The starting design was a helical minibinder of 76 residues, set with its first and third helices against a mostly helical patch of tRNA1(Val) (adenine(37)-N6)-methyltransferase from Bacteroidales. All structures and binding effects described here were computed, and none was measured.

Target sequence: METFRFKQFEVINERSAMKVGTDGVILGAAVTLESGDARILDAGTGTGVVALMIAQRSGDGTMITGIDIDPAAAEEAAANFRNSPWAERLAAANLPIQDCEGEFDLIVSNPPYFDESLQNPDPERTLARHTGTMSYRTLLDFAKDHLTADGRLSMILPTDRERDLMRYARMEGFFPFRILRIRTVARKEPMRMVVEFRRGRDHELREEELIIQEKGRYTVQYTDLVKDFYLWA

Starting binder sequence: MSKPARRLERARNAVDEVNYQRAAHTESEVREAENLLAELERAYERGDEAEVARVAEKLVKHYYRLYDKYLASLKQ

Predicted starting complex, target first:
Amino acid sequence: METFRFKQFEVINERSAMKVGTDGVILGAAVTLESGDARILDAGTGTGVVALMIAQRSGDGTMITGIDIDPAAAEEAAANFRNSPWAERLAAANLPIQDCEGEFDLIVSNPPYFDESLQNPDPERTLARHTGTMSYRTLLDFAKDHLTADGRLSMILPTDRERDLMRYARMEGFFPFRILRIRTVARKEPMRMVVEFRRGRDHELREEELIIQEKGRYTVQYTDLVKDFYLWA
Amino acid sequence: MSKPARRLERARNAVDEVNYQRAAHTESEVREAENLLAELERAYERGDEAEVARVAEKLVKHYYRLYDKYLASLKQ
Repeated sequence: METFRFKQFEVINERSAMKVGTDGVILGAAVTLESGDARILDAGTGTGVVALMIAQRSGDGTMITGIDIDPAAAEEAAANFRNSPWAERLAAANLPIQDCEGEFDLIVSNPPYFDESLQNPDPERTLARHTGTMSYRTLLDFAKDHLTADGRLSMILPTDRERDLMRYARMEGFFPFRILRIRTVARKEPMRMVVEFRRGRDHELREEELIIQEKGRYTVQYTDLVKDFYLWA
Repeated sequence: MSKPARRLERARNAVDEVNYQRAAHTESEVREAENLLAELERAYERGDEAEVARVAEKLVKHYYRLYDKYLASLKQ
């Protein structure tokens, strides 16, 4: 059994399970949290790393639920939550997002890349939605019905999906208020981004960049972002 | 919300976007989007679900084309 250790918590990460990746840690560290956040959903929680990081960053009034369609992932997340300092504020559930109930102040996700529904501009004409298949369109559809009026949807995804994400989000009434573009090194184009949405267009959009490495070393920007989490930062 | 109602809501939001970005489009492009929405609203009021689906698809495709033109206008 492999364990990934952070400064304040540990994550069990079996070889056959999803490993703790850079995308999840960046999302957990960067996601916008608000002092009034009462209920947060981590959709596609995997090992639970994003939910754990949010628990560390939030107050005693914030309850976080991690969901995953994979029962092994949900069990692993549950174990990681029980072993953490914030066990009373974390819950894991094995279910597809389509079956998830309730309203949330924040929905956060590091979604799988695959989504065949993106081939058809009319979402009602998509051939088949596999139960439990989760994409950014699925997340936006869910958020439309399950975010509070001032709630936010935050996700990390490849930059080559930005056009489809933005045009679809607008049809669901969601507009970005923050985009964090991620470059592995300064000379390369960003390949990942954190995008955060809320309802309505009456807010400013912040566009930011994160450069992870420069000259073979982690940047001060990146180490500052993750300093409360990674042991080496 | 029913499928026809969800299609109508998306279509309304799409046309709101076209109008918000009006400077990037010709008058005839904006008018086509508005005409498609009016057609869709009439089909919805009649309960004609097949026609709602057909017109909604045309409107979304038109919106996607206009969104691409809007993006191109930002690169000038």

Binder residues R10, N13, A14, V60, Y63 and Y64 gathered around the target's M171. Along helix 1, R6, E9 and R10 formed salt bridges with the target, while E17 and Y20 reached its R201. Along helix 3, Y63, Y64, Y67, D68 and L71 faced a row of target arginines, R163, R167 and R170. Each variant was built on the best design so far, the incumbent, and compared with it.

N13L/Y63F was predicted to diminish binding. The binder's N13 and Y63 had made hydrogen bonds to the target backbone at M171 and R167, respectively. Neither new side chain could supply such a bond, and the variant had no reliable modelled position on the target. Lost polar anchors were a plausible cause, though the two replacements could not be judged separately.

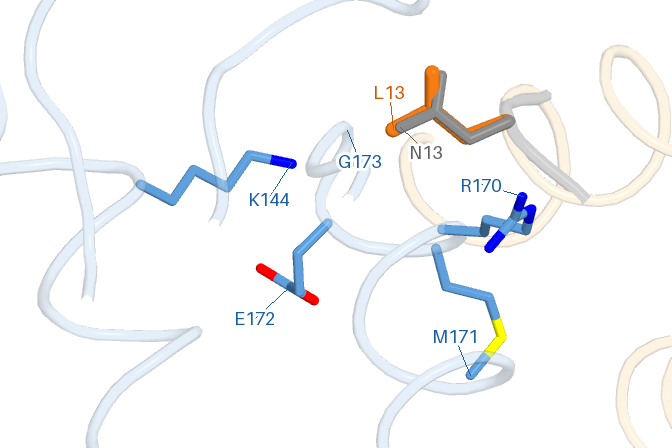
Binder replacement N13L is shown near target R170, M171 and E172, with the old side chain gray, the new one orange and target residues blue. The close-ups each come from a single predicted structure, whose polar contacts are dashed; the description keeps to bonds found in a majority of the models.

With E9L/L71I, computed binding went down. E9 on helix 1 had formed a salt bridge with target K144, and L71 on helix 3 had rested against target R163. The variant removed a charge at one site and moved a side-chain branch closer to the backbone at the other. Its placement was uncertain, so contacts could not show which change mattered.

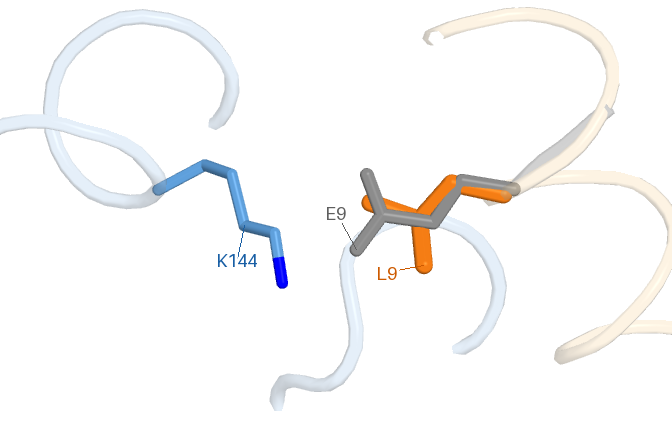
Binder replacement E9L is shown with target K144.

R7K left predicted affinity essentially unchanged. R7 on helix 1 had only grazed target E124, and lysine found no lasting partner. Binder D68 gained packing against target R163, but exchanging one positive residue for another at this marginal contact appeared to matter little, and the replacement was not kept.

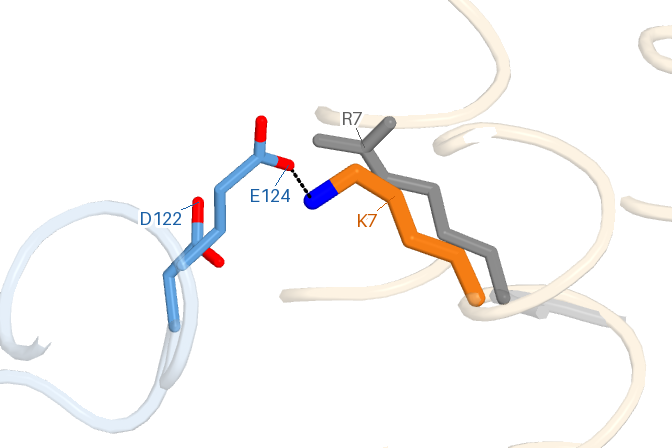
Binder replacement R7K is shown with target D122 and E124.

K3R was predicted to bind about as tightly as the incumbent. Near the start of helix 1, lysine had brushed target E124, whereas arginine lay against it and formed a salt bridge. Binder R7 also gained a salt bridge to target D122, and binder Y67 a hydrogen bond to target R170. Such polar contacts may only repay the cost of displacing water, and the starting design remained the incumbent.

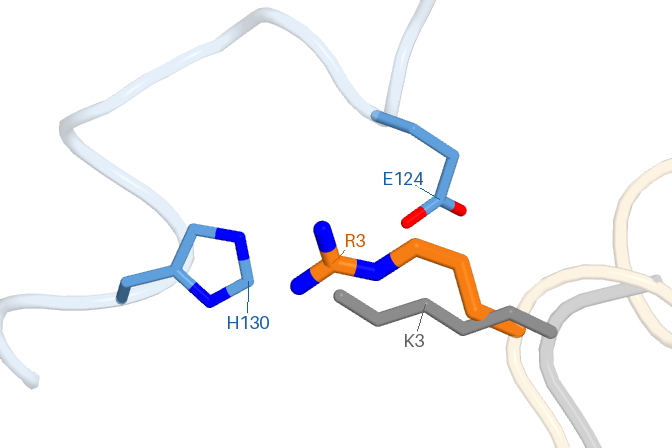
Binder replacement K3R is shown with target E124 and H130.

Predicted affinity decreased with R6Q. From helix 1, arginine had bridged to two target carboxylates, D145 and E172, while the shorter, neutral glutamine held no stable contact. This suggested that the position needed positive charge, reach or both.

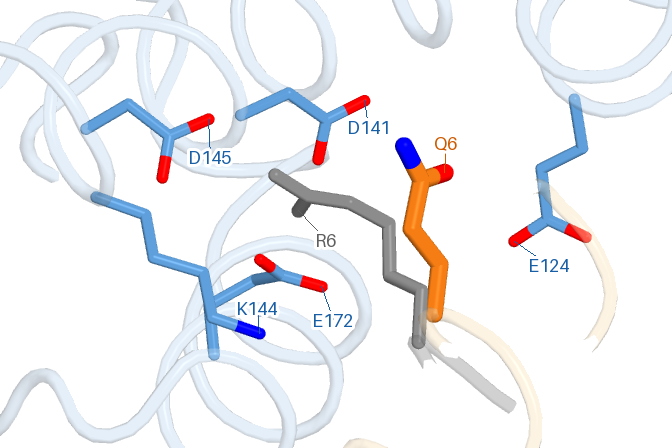
Binder replacement R6Q is shown with target residues including K144, D145 and E172.

V60K/Y64D was predicted to bind more weakly. Both original helix 3 residues had lain against target M171, and Y64 had also contacted target R167 and made a hydrogen bond to target R137. No dependable bound arrangement emerged for the variant. Putting two charges beside a nonpolar methionine was probably unfavorable, although neither replacement was tested alone.

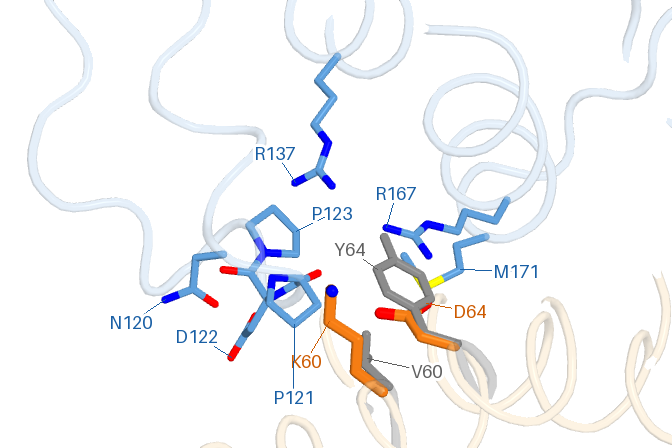
Binder replacements V60K/Y64D are laid onto the earlier design's pose, with target residues including R137, R167 and M171.

E17V was predicted to boost binding greatly. On helix 1, glutamate had formed salt bridges with target R170 and R201 and packed against target R170 and F175. Valine retained only the packing with R170, while binder Y67 gained a hydrogen bond to that arginine and binder D68 a salt bridge to target R167.

The contacts alone did not explain so large a gain. One possibility was that a compact nonpolar residue fitted against the arginine's hydrocarbon stem without the cost of stripping water from a carboxylate. A residue can form salt bridges and still be worth replacing. This variant became the incumbent.

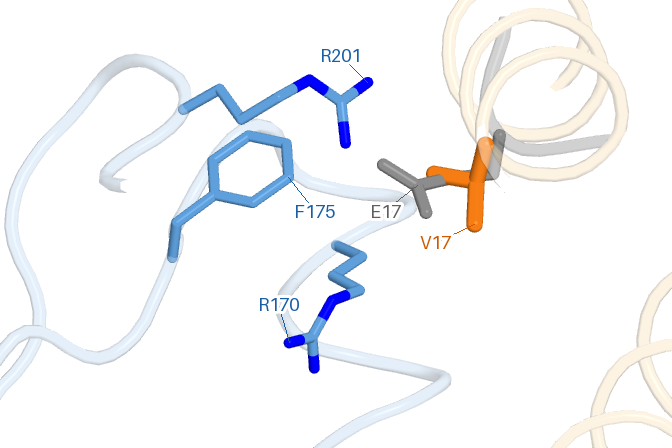
Binder replacement E17V is shown with target R170, F175 and R201.

Computed binding went up with A56Y/Y67D, both on helix 3. Y67 had lain against target R167 and R170, with a hydrogen bond to the latter; aspartate kept the R167 packing and formed salt bridges with both. A56 had lacked a stable contact, and tyrosine there only just reached target M171. Binder Y64 lost its hydrogen bond to target R137. Matching two arginines with a negative charge seemed the likelier benefit, but no variant isolated it, and both replacements were carried forward.

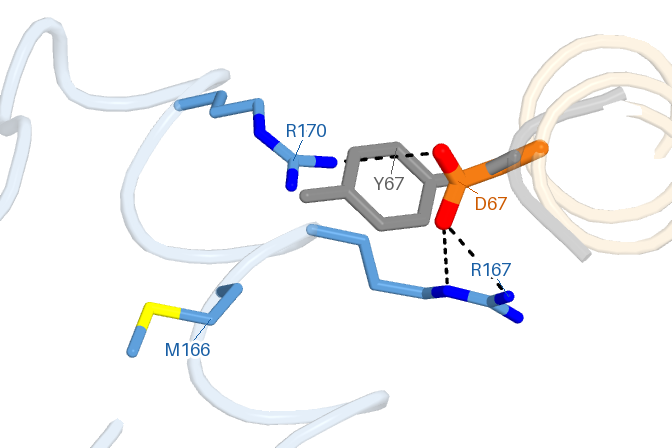
Binder replacement Y67D is shown with target M166, R167 and R170.

R10F/E57R was predicted to bind much more weakly. In the incumbent, R10 on helix 1 had formed salt bridges with target D141 and E172 and a hydrogen bond with target Y168. Phenylalanine offered only packing, against target P123, Y168, M171 and E172. Position 57 on helix 3 had no lasting contact before or after. Among other shifts, binder R6 switched from target D145 to D141, and binder V60 lost target M171. Removing the polar network of R10 was a likely cause, though a contribution from E57R could not be excluded.

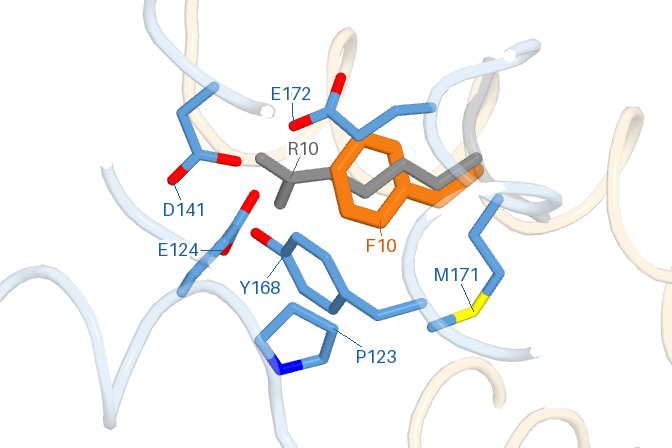
Binder replacement R10F is shown with target residues including D141, Y168, M171 and E172.

With Y63F alone, predicted affinity decreased sharply. The ring on helix 3 still sat against target R167 and M171, but without its hydroxyl it lost the hydrogen bond to the R167 backbone. Binder R10, A14 and V60 also lost their packing with M171, and new contacts to target K144 and R201 did not compensate. The hydroxyl therefore seemed to help seat the whole cluster around the methionine.

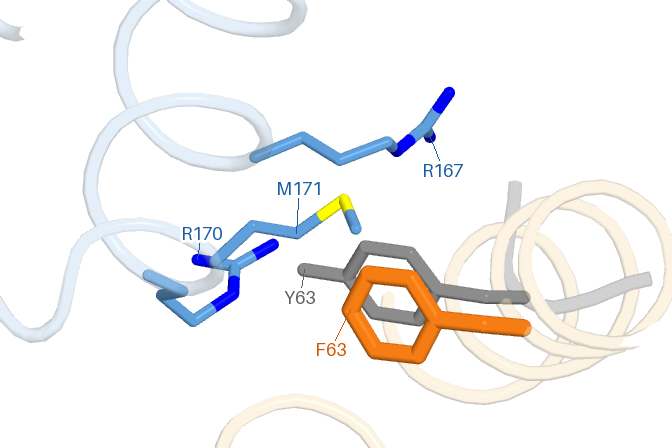
Binder replacement Y63F is shown with target R167, R170 and M171.

A14F was predicted to diminish binding severely. The small alanine on helix 1 had nestled against target M171, and with phenylalanine the binder could not be placed reliably. The ring was probably too large for the space.

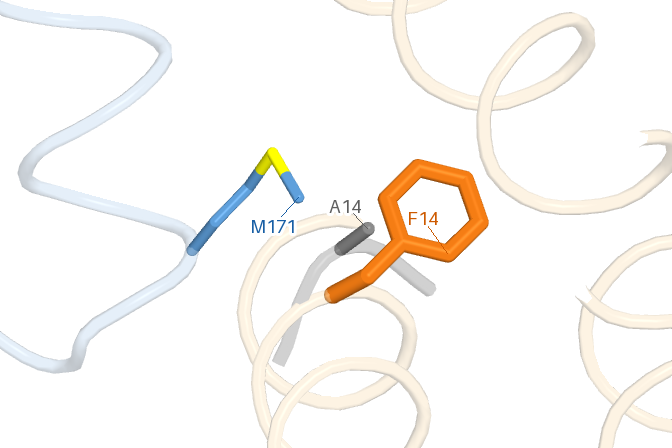
Binder replacement A14F is shown with target M171.

For R10S, computed binding went down. Serine still touched target M171 and made a hydrogen bond to target E172, but the salt bridges to target D141 and E172 and the hydrogen bond to target Y168 were gone. Together with the phenylalanine variant, this suggested that neither bulk nor a small polar group could stand in for arginine's charge and reach.

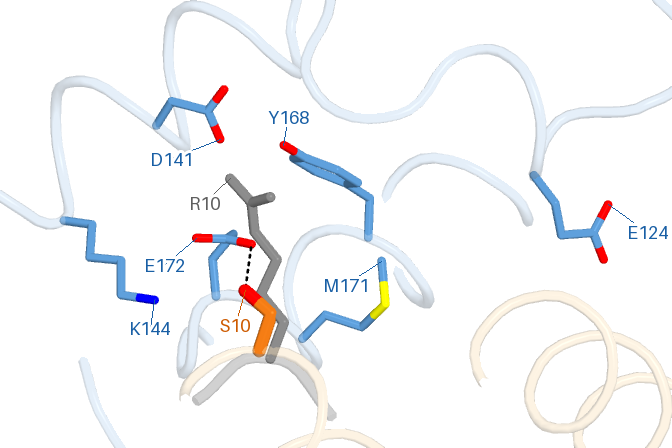
Binder replacement R10S is shown with target residues including D141, Y168, M171 and E172.

E9S was predicted to bind more tightly. The salt bridge from helix 1 to target K144 became a hydrogen bond, and binder D16 gained a salt bridge to target R201. Serine may have kept a polar link to the lysine while easing repulsion from nearby target acids such as D145 and E172. The leucine tried earlier, alongside L71I, could not have offered that link. E9S joined the incumbent.

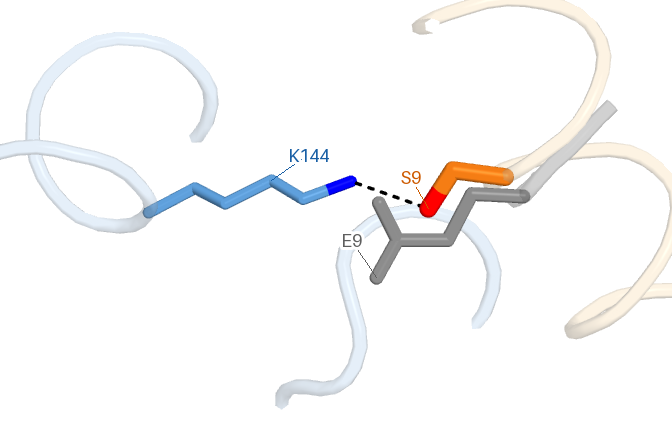
Binder replacement E9S is shown with target K144.

L71F decreased predicted affinity. Near the end of helix 3, both side chains leaned on target R163. Elsewhere, binder Y64 regained its hydrogen bond to target R137, while binder A14 lost its packing with target M171. The larger ring may have nudged the binder away from its central fit.

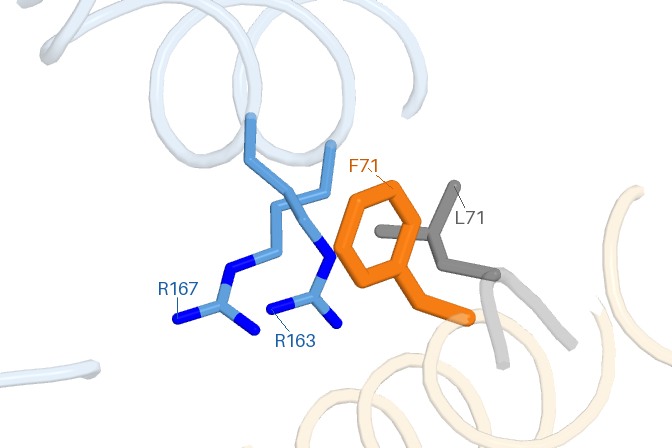
Binder replacement L71F is shown with target R163 and R167.

Computed binding went down steeply with K3R/A14M, both on helix 1. Position 3 only skimmed target E124 with either residue. Methionine at 14 still contacted target M171, but binder Y64 no longer did. Since K3R had been neutral in the starting design, crowding at 14 was the more likely cause, consistent with A14F, although A14M was not tested alone.

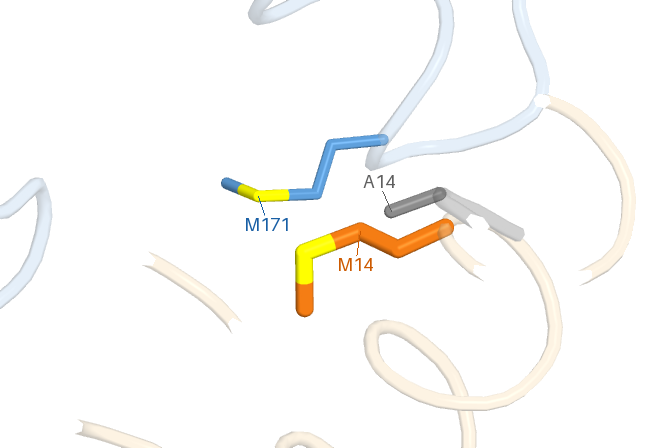
Binder replacement A14M is shown with target M171.

The best design overall carried E9S/E17V/A56Y/Y67D. It was predicted to bind much more tightly than the starting design, and its interface was modelled with confidence.

Final binder sequence: MSKPARRLSRARNAVDVVNYQRAAHTESEVREAENLLAELERAYERGDEAEVARVYEKLVKHYYRLDDKYLASLKQ

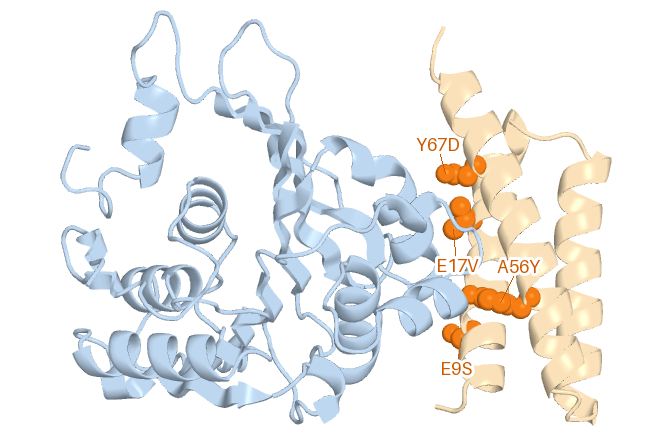
The whole final complex is shown with the target pale blue, the binder pale orange and the side chains that differ from the start as orange spheres.

The predictions favored a binder that enclosed target M171 closely, using R10, N13, A14, V60, Y63 and Y64. Within that cluster, the clearest preferences were for a small residue at 14, a tyrosine at 63 whose hydroxyl reached the target backbone, and an arginine at 10 to engage target D141, Y168 and E172. Arginine was also preferred at binder position 6, facing target D145 and E172. Support for keeping binder N13, V60 and Y64 was less direct, since they were changed only in double replacements.

Around this center, the predictions favored a small polar serine at binder position 9 beside target K144, a compact nonpolar valine at 17 against target R170, and leucine at 71 against target R163. Aspartate at 67, tested only together with tyrosine at 56, appeared to suit target R167 and R170. Swapping lysine and arginine at binder positions 3 or 7 brought no predicted gain. The changes to avoid were added bulk at 14 or 71, loss of the hydroxyl at 63, removal of the arginines at 6 and 10, and probably charged residues at 60 and 64 beside the target's methionine.